The residue that stands out at this site on thymidylate synthase from Mycoplasma mobile, an enzyme that makes a building block of DNA, is a tryptophan, carried on a helix with acidic neighbors on either side. The binder is a small helical protein of 83 residues. Structures and changes in binding alike are computed by a model; none of them is measured.

Target sequence: MEQYLSLLKEILEKGQKKEDRTNTGTISYFGTQRRYDLSKGFPLVTTKKVHLKSIIFELLWFIKGDTNIKYLVDNGVNIWNEWPYETFKKSKDFNGESLADFVLKIKSDTLFAKKYGELGPVYGKQWRNFNGTDQLFDAIETIKKNPDSRRIIVSAWAANEISKMALPPCHAFFQFYVNNNKLSLQLYQRSGDTFLGVPFNIASYSILLAMVAQITNYEVGEFIHTIGDTHIYLNHLEQVEEQLSRKPLKLPKLVLNKKIKNIDDFKYEDIEIIDYESHPAIKAKVAV

Starting binder sequence: NTREDLAELLEELADAMTDEQFEEAMAFADQMEDDDLLDIIYFELMYAASIFSGSSRRFGPSTPEGRAALARQLAFLLEINYQ

Predicted complex (target, then binder):
């Protein structure tokens, strides 16, 4: 993953200090782009160890059009719990429950989950029902029927619904492109935590690209990652320098269940990363 | 070693926890036998932290609310996986 290391270097060399409201501060560079050729291996960082279970379930959750944390917590994925828990704590039904009590109620009580598990009209809702439009389905059909189209876009940025979302989408929209029997995907991401988040974002949308390529019978091309506010938190600088000192290893392989022909039919078991070798994990600091 | 890394992280977040919450979380981290499970907890926490940093001002990693959210998330992950 030389492309990822070059991104870290670019931010350090060309970026400027930008204070955020957390007082941690960042080095920020506005407008970056990297290309990851999936024909050369799966673009997972090898200069630190990462695990993909949570992002694979999150991706499947987006594809389902789901906006409720129940699917995630039922599968042992706990990355979205804090927003609905904060809403529950402010509700009339809150009786001192811990986060663990809340999650247990989400798992065991369907009516409680329906009321308190919701994140609003985020990602999955917009991908599968943007005011009645199934954008992901339409994109896949266009790839099959009119692959030369310049309008194969899926947008999560529903401007009129931003205030109803638990948070405005970072992965704002993506576009498919077909040429020379290869399918490519470009993502626009408005904000990227380059050290903590970007490795997971690359992996997630590269899996999506491979899934859609299989569904549409194209070879995989490139994932193009375009980021607006591309930043490194100042308290991660030592960890970034450590990662930059490491030599990239051979890329792993993504293996999909070849029998899956409908995007809605992928399950976690159908998605496997094999031959993943990496340098050890790098500890991140989370406090100033 | 991930056990040591999680213990250091709990120390960094200690002021966002009650003494009881901190001591319980440290005991879970110290007593957990499965090192691969500790790695999974660590990475799930880091991905959650990246969502927080990309979200609103309220859940930034250096804000009081963001620190409390990370502390709750870490304590929760240790508790549910200790079993």
């Amino acid at each position: 993953m030389e492309q990822y290391l070059s991104l870290l270097k670019e931010i350090l060399e060309k970026g400027q200090k930008k204070e955020d409201r957390t007082n941690t501060g960042t080095i920020s560079y506005f407008g970056t782009q990297r290309r990851y050729d999936l024909s050369k291996g799966f673009p997972l960082v090898t200069t630190k160890k990462v695990h993909l279970k949570s992002i694979i379930f999150e991706l499947l959750w987006f594809i389902k059009g789901d906006t409720n944390i129940k699917y995630l917590v039922d599968n042992g994925v706990n990355i979205w719990n804090e927003w609905p828990y904060e809403t529950f704590k402010k509700s009339k039904d809150f009786n001192g429950e811990s986060l663990a009590d809340f999650v247990l109620k989400i798992k065991s009580d369907t009516l409680f989950a329906k009321k308190y598990g919701e994140l609003g009209p985020v990602y999955g809702k917009q991908w599968r029902n943007f005011n009645g439009t199934d954008q992901l389905f339409d994109a896949i059909e266009t790839i099959k029927k009119n692959p030369d189209s310049r309008r194969i876009i899926v947008s999560a940025w529903a401007a009129n619904e931003i205030s109803k979302m638990a948070l405005p989408p970072c992965h704002a929209f993506f576009q498919f492109y077909v040429n020379n029997n290869k399918l490519s995907l470009q993502l626009y991401q408005r904000s990227g935590d380059t050290f903590l988040g970007v490795p997971f974002n690359i992996a997630s949308y590269s899996i999506l690209l491979a899934m859609v390529a299989q569904i549409t019978n194209y070879e995989v091309g490139e994932f193009i990652h375009t980021i607006g506010d591309t930043h490194i938190y100042l308290n991660h600088l030592e960890q970034v320098e450590e990662q930059l000192s490491r030599k990239p290893l051979k890329l792993p392989k993504l293996v999909l269940n070849k029998k899956i022909k409908n995007i809605d039919d992928f399950k976690y078991e159908d998605i496997e990363i094999i031959d993943y070798e990496s340098h050890p994990a790098i500890k991140a600091k989370v406090a100033v | 070693n991930t056990r040591e890394d999680l213990a250091e992280l709990l120390e960094e977040l200690a002021d966002a926890m009650t003494d009881e919450q901190f001591e319980e979380a440290m005991a879970f981290a110290d007593q957990m036998e499965d090192d691969d499970l500790l790695d999974i907890i660590y990475f799930e926490l880091m991905y959650a932290a990246s969502i927080f940093s990309g979200s609103s001002r309220r859940f930034g990693p250096s804000t009081p609310e963001g620190r409390a959210a990370l502390a709750r998330q870490l304590a929760f992950l240790l508790e549910i996986n200790y079993q």

The tryptophan is target W83. In the starting complex, binder I51, F52, S55 and F59 gather around it, while binder R72 forms salt bridges with its neighbors E82 and E86. Beside it lies a greasy patch of target I55, I79, L196 and F200, faced by the binder's third helix. Target N78 sits in a loop between binder E44, Q73 and F76. Further out, target V286 near the C-terminal end meets binder L9, L13 and L70, and two target lysines, K49 and K283, add positive charge. The starting binder is the first incumbent.

The first design makes one change, F76→W, on the fourth helix. F76 packs against target N78, L99, A100 and V103, an aromatic ring among mostly small or greasy side chains. Introducing F76→W into the binder is predicted to lower its affinity for the target by a wide margin, and the incumbent stays. The model finds no placement it trusts, so there are no new contacts to read. Tryptophan is larger than phenylalanine, and the likely reason is that this spot lacks room for the extra bulk.

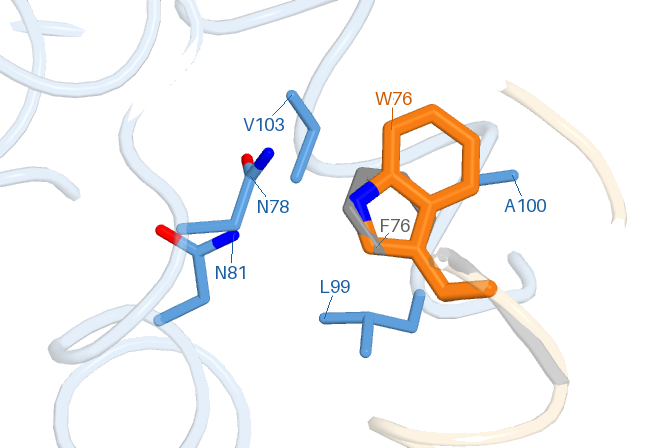
Close-up of F76→W, with the old side chain in gray, the new one in orange and target residues N78, N81, L99, A100 and V103 in blue. Throughout, dashed lines are the polar contacts of just the one model drawn; some don't hold up in repeat predictions, and the text doesn't count them.

The next design turns to the third helix with A49→G. A49 makes only a marginal contact with target L196. Predicted binding of the target after A49→G deteriorates badly, and the incumbent is kept. Again the model offers no reliable pose. So slight a contact does not explain so large a loss; glycine's tendency to loosen a helix is one possible cause.

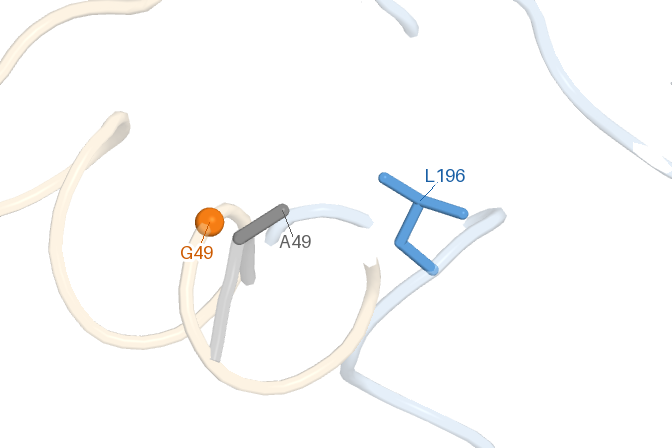
Close-up of A49→G beside target L196.

Two changes come together on the same helix: Y47→H and A49→L. Y47 packs against target I55, E58, I79 and F200 and hydrogen-bonds to E58; A49 still only grazes L196. The Y47→H, A49→L variant is predicted to bind more strongly, and it becomes the incumbent. H47 now hydrogen-bonds to target S54 and keeps its packing on I55, I79 and F200, while L49 packs on L196 and V286. The larger greasy side chain at 49 plausibly suits those greasy neighbors, but the pair is not separated here, so neither change can claim the gain.

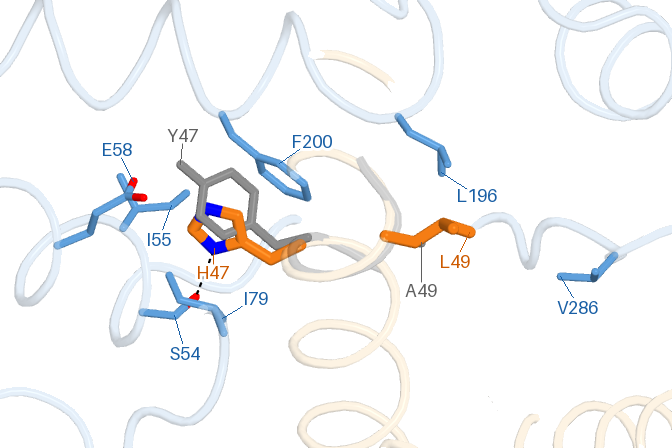
Close-up of Y47→H and A49→L with target residues S54, I55, E58, I79, L196, F200 and V286.

Another paired design changes G54→F in the loop after the third helix and R67→M on the fourth helix. G54 lightly brushes target C170, and R67 has no steady contact. All told, the variant is predicted to bind the target no differently, so the incumbent is retained. F54 packs on C170 and M67 on target A287. These added contacts bring no visible net benefit, perhaps because both lie at the margin of the interface.

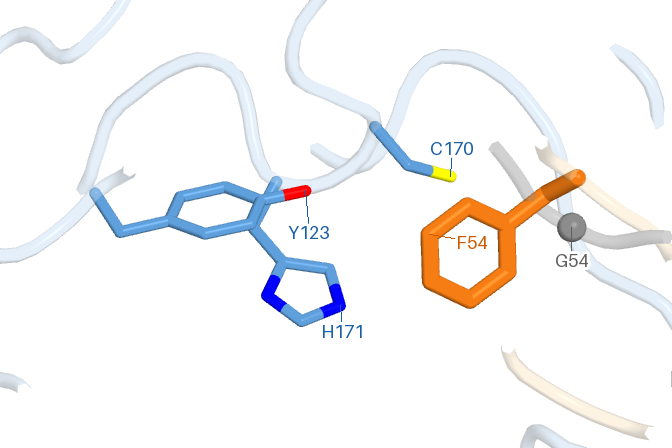
Close-up of G54→F with target residues Y123, C170 and H171.

Now the tryptophan region itself changes, through I51→F and F52→L. I51 packs on target I79, W80 and W83; F52 packs on E82 and W83. When the two changes are modeled, the complex with the target is destabilized, and the incumbent stands. F51 keeps W80 and W83 and reaches L167 but gives up I79, while L52 holds no steady contact. Losing the aromatic ring at 52 is a plausible cause, although the change at 51 is mixed in with it.

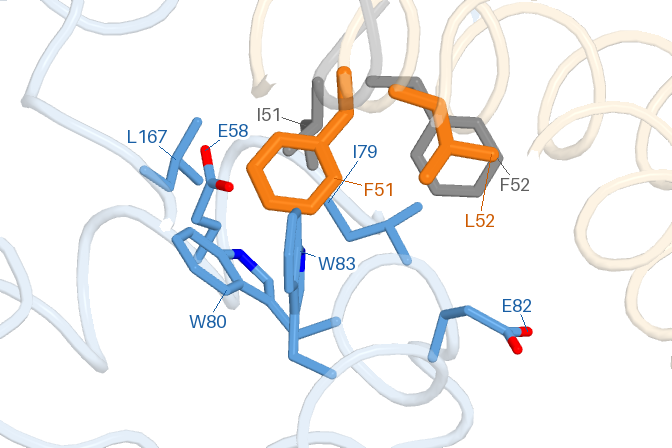
Close-up of I51→F and F52→L with target residues E58, I79, W80, E82, W83 and L167.

The next design pairs E44→I on the third helix with R57→Q in the loop. E44 hydrogen-bonds to the backbone of target N78 and packs on N78 and I79; R57 only skims E82 and E86. Now, when it comes to this pair, predicted binding to the target gets far worse, and the incumbent remains. No dependable pose emerges. Isoleucine's side chain cannot hydrogen-bond, which would cost the link to N78, though the part played by R57→Q is unknown.

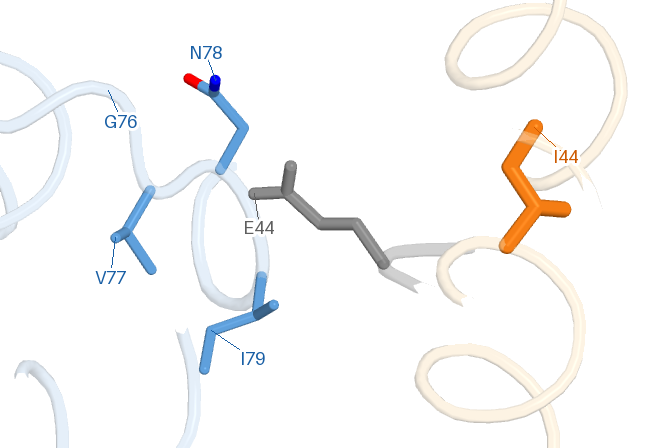
Close-up of E44→I, laid onto the earlier design's pose, with target residues G76, V77, N78 and I79.

S50→D and L77→I follow, on the third and fourth helices. S50 packs on target L196 and F200, and L77 lightly touches N78. Introducing both into the binder is predicted to lower its affinity for the target sharply; the incumbent is unchanged. D50 now packs on G197 instead, and I77 has no steady contact. Binder E12 gains hydrogen bonds to the backbone of V286 and A287, evidently without making up the loss. A charged side chain probably fits poorly beside L196 and F200, but L77→I may contribute.

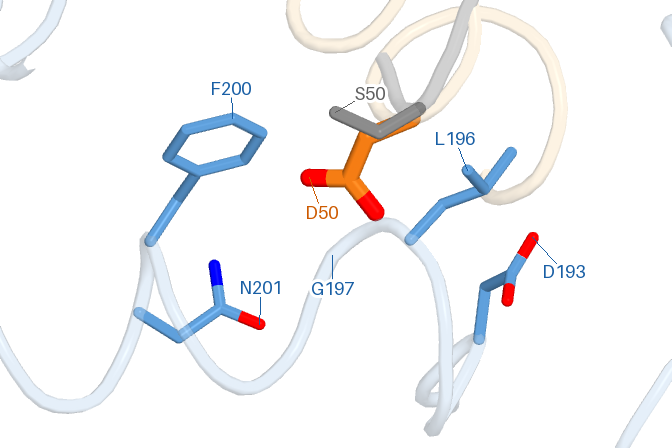
Close-up of S50→D with target residues D193, L196, G197, F200 and N201.

Position 44 returns alone, as E44→D. The incumbent's E44 still holds the N78 backbone and packs on N78 and I79. Predicted binding of the target after E44→D deteriorates, and the incumbent holds. D44 hydrogen-bonds to target S54 instead, and its contacts with N78 and I79 are gone. Aspartate carries the same charge on a shorter side chain, so reach is the likely problem.

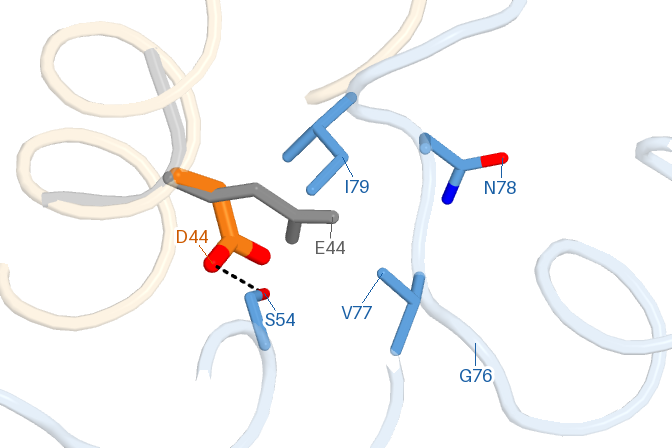
Close-up of E44→D with target residues S54, G76, V77, N78 and I79.

The third helix takes two more changes, Y42→D and H47→L. Y42 packs on target K283 and hydrogen-bonds to the backbone of A284; H47 hydrogen-bonds to S54 and packs on S54, I55, I79 and F200. The Y42→D, H47→L variant is predicted to bind less strongly, so the incumbent stays in place. D42 barely reaches K283, and L47 keeps the greasy packing but loses S54. The loss of polar contacts at both positions offers a reason, without showing which matters more.

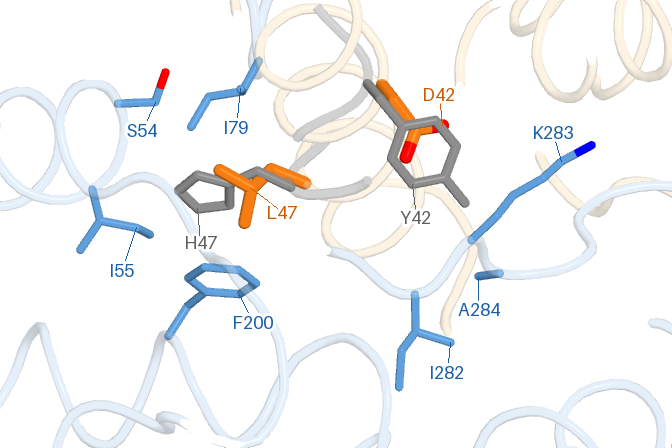
Close-up of Y42→D and H47→L with target residues S54, I55, I79, F200, I282, K283 and A284.

S53→Q is next, at the start of the loop that follows the third helix. In the incumbent, S53 lies near target D193 and Y233 but hardly touches either. All told, the S53→Q variant is predicted to bind the target more strongly, and it becomes the incumbent. Q53 packs on Y233. Elsewhere, E12 hydrogen-bonds to the V286 backbone and L13 packs on V286. Glutamine is longer than serine and still polar, which probably lets it fill this space better.

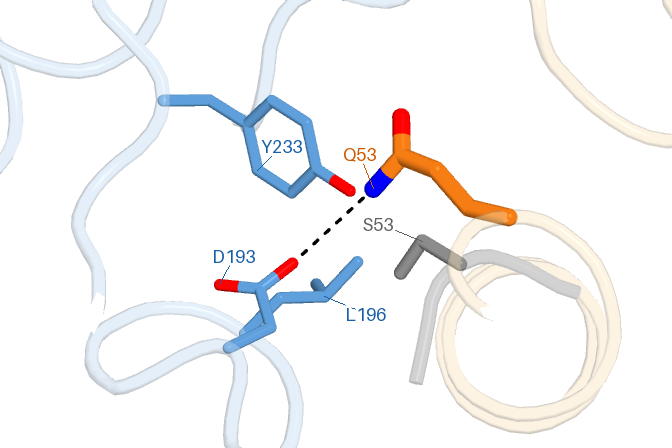
Close-up of S53→Q with target residues D193, L196 and Y233.

With Q53 in place, position 44 changes again, this time E44→Q. E44 packs on target V77, N78 and I79 and hydrogen-bonds to the N78 backbone. When E44→Q is modeled, the complex with the target is stabilized, and this variant takes over as the incumbent. Q44 hydrogen-bonds to the backbone of both G76 and N78 and still packs on V77 and I79. Glutamine is about as long as glutamate but uncharged, so length and polarity seem to matter here more than negative charge.

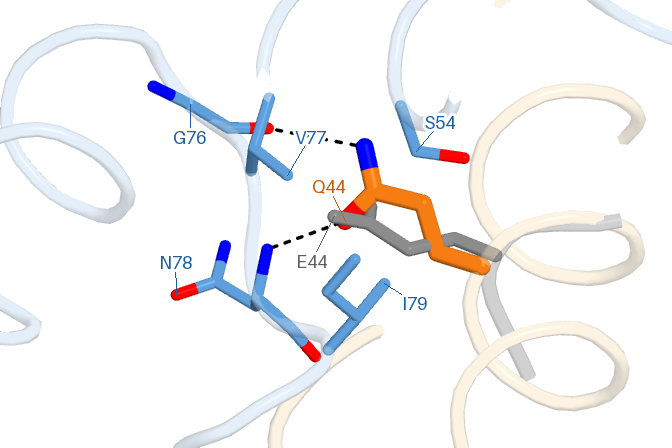
Close-up of E44→Q with target residues S54, G76, V77, N78 and I79.

F52→M tests the tryptophan region with a single change. F52 packs on target W80, E82, W83 and L167. Now, when it comes to F52→M, predicted binding to the target gets worse, and the incumbent is kept. M52 retains only W83. Methionine is greasy and flexible but has no ring, and that fits a preference for an aromatic side chain among these residues.

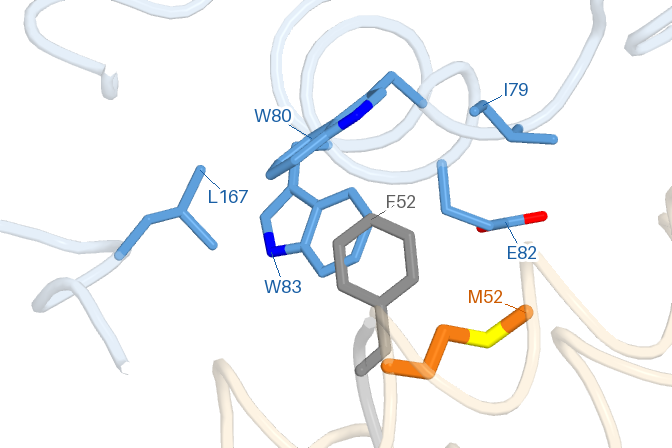
Close-up of F52→M with target residues I79, W80, E82, W83 and L167.

The following design combines F43→Y on the third helix with R58→E in the loop. F43 packs on target K49, V50 and H51; R58 packs on E86, with the like charge of K90 close by. Introducing both into the binder is predicted to lower its affinity for the target severely, and the incumbent survives. Y43 keeps all three neighbors and adds a hydrogen bond to the K49 backbone, while E58 has no steady contact. Reversing the charge near E86 may hurt, but the pair leaves this unsettled. Binder E12 also loses its salt bridge with K283.

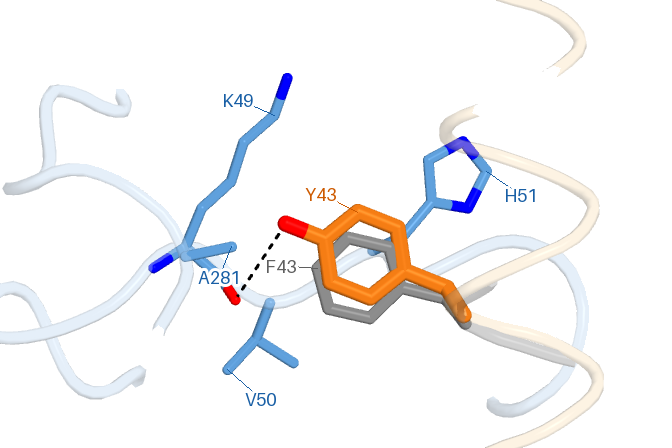
Close-up of F43→Y with target residues K49, V50, H51 and A281.

S62→V in the loop and L77→V on the fourth helix are changed together. S62 hydrogen-bonds to target T22 and T24, and L77 packs on N78. Predicted binding of the target after S62→V and L77→V deteriorates greatly, so the incumbent carries on. V62 packs on T22, T24 and A287 but cannot replace the hydrogen bonds, and the smaller V77 hardly touches N78. Either loss could contribute.

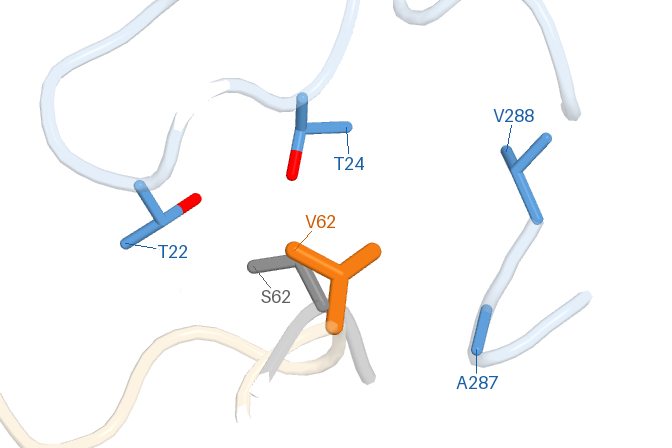
Close-up of S62→V with target residues T22, T24, A287 and V288.

S56→G changes a loop residue that only brushes target T22 and W83. The S56→G variant is predicted to bind much less strongly, leaving the incumbent as it was. G56 merely grazes R21, and E12 loses its contacts with K283 and V286 at a distance. The local contacts do not account for a drop this large; added loop flexibility is only a possibility.

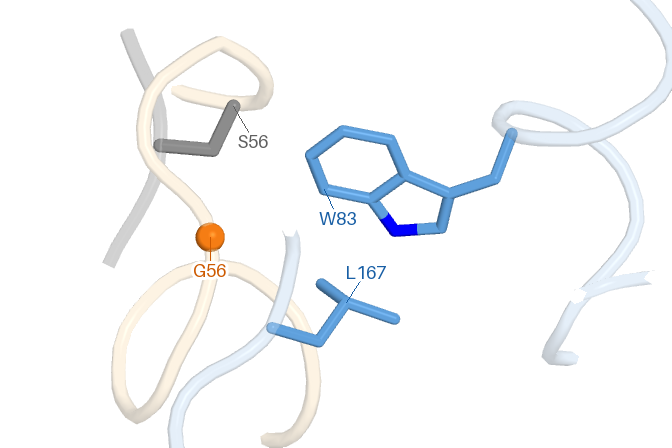
Close-up of S56→G with target residues W83 and L167.

The overall best is therefore the incumbent carrying Y47→H, A49→L, S53→Q and E44→Q, predicted to bind far more strongly than the starting binder.

Final binder sequence: NTREDLAELLEELADAMTDEQFEEAMAFADQMEDDDLLDIIYFQLMHALSIFQGSSRRFGPSTPEGRAALARQLAFLLEINYQ

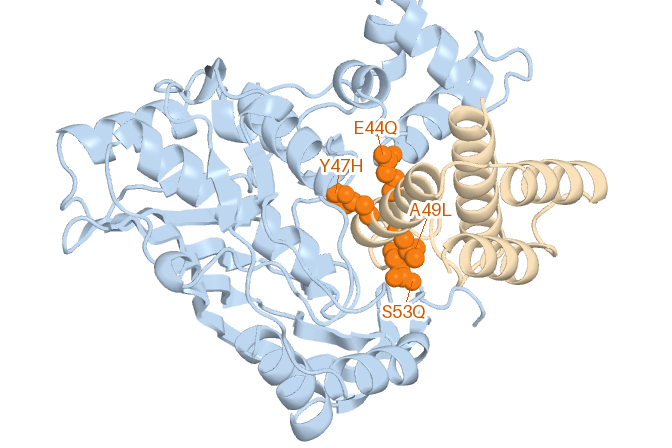
The whole final complex, with the target in pale blue, the binder in pale orange and the side chains that differ from the start as orange spheres.

For this target, the predictions favor a binder whose third helix carries much of the interface. Position 44 wants a side chain that is polar and long enough to reach the backbone around target N78: glutamine does best, glutamate is next, and aspartate falls short. Position 52 favors phenylalanine beside W80 and W83, since methionine alone weakens predicted binding. Position 76 also favors phenylalanine, with tryptophan apparently too large.

Histidine at 47 and leucine at 49 work well as a pair beside S54, I55, F200 and L196, though their separate shares are unknown. Glycine at 49 is best avoided. At 53, glutamine is favored over serine next to Y233.

Other lessons are looser because changes came together. It seems prudent to keep Y42 near K283, S50 beside L196 and F200, R58 near E86, S62 near T22 and T24, and L77 near N78. S56 also deserves caution, even though its contacts do not explain why. Extra contacts at the rim, as with F54 and M67, promise little by themselves.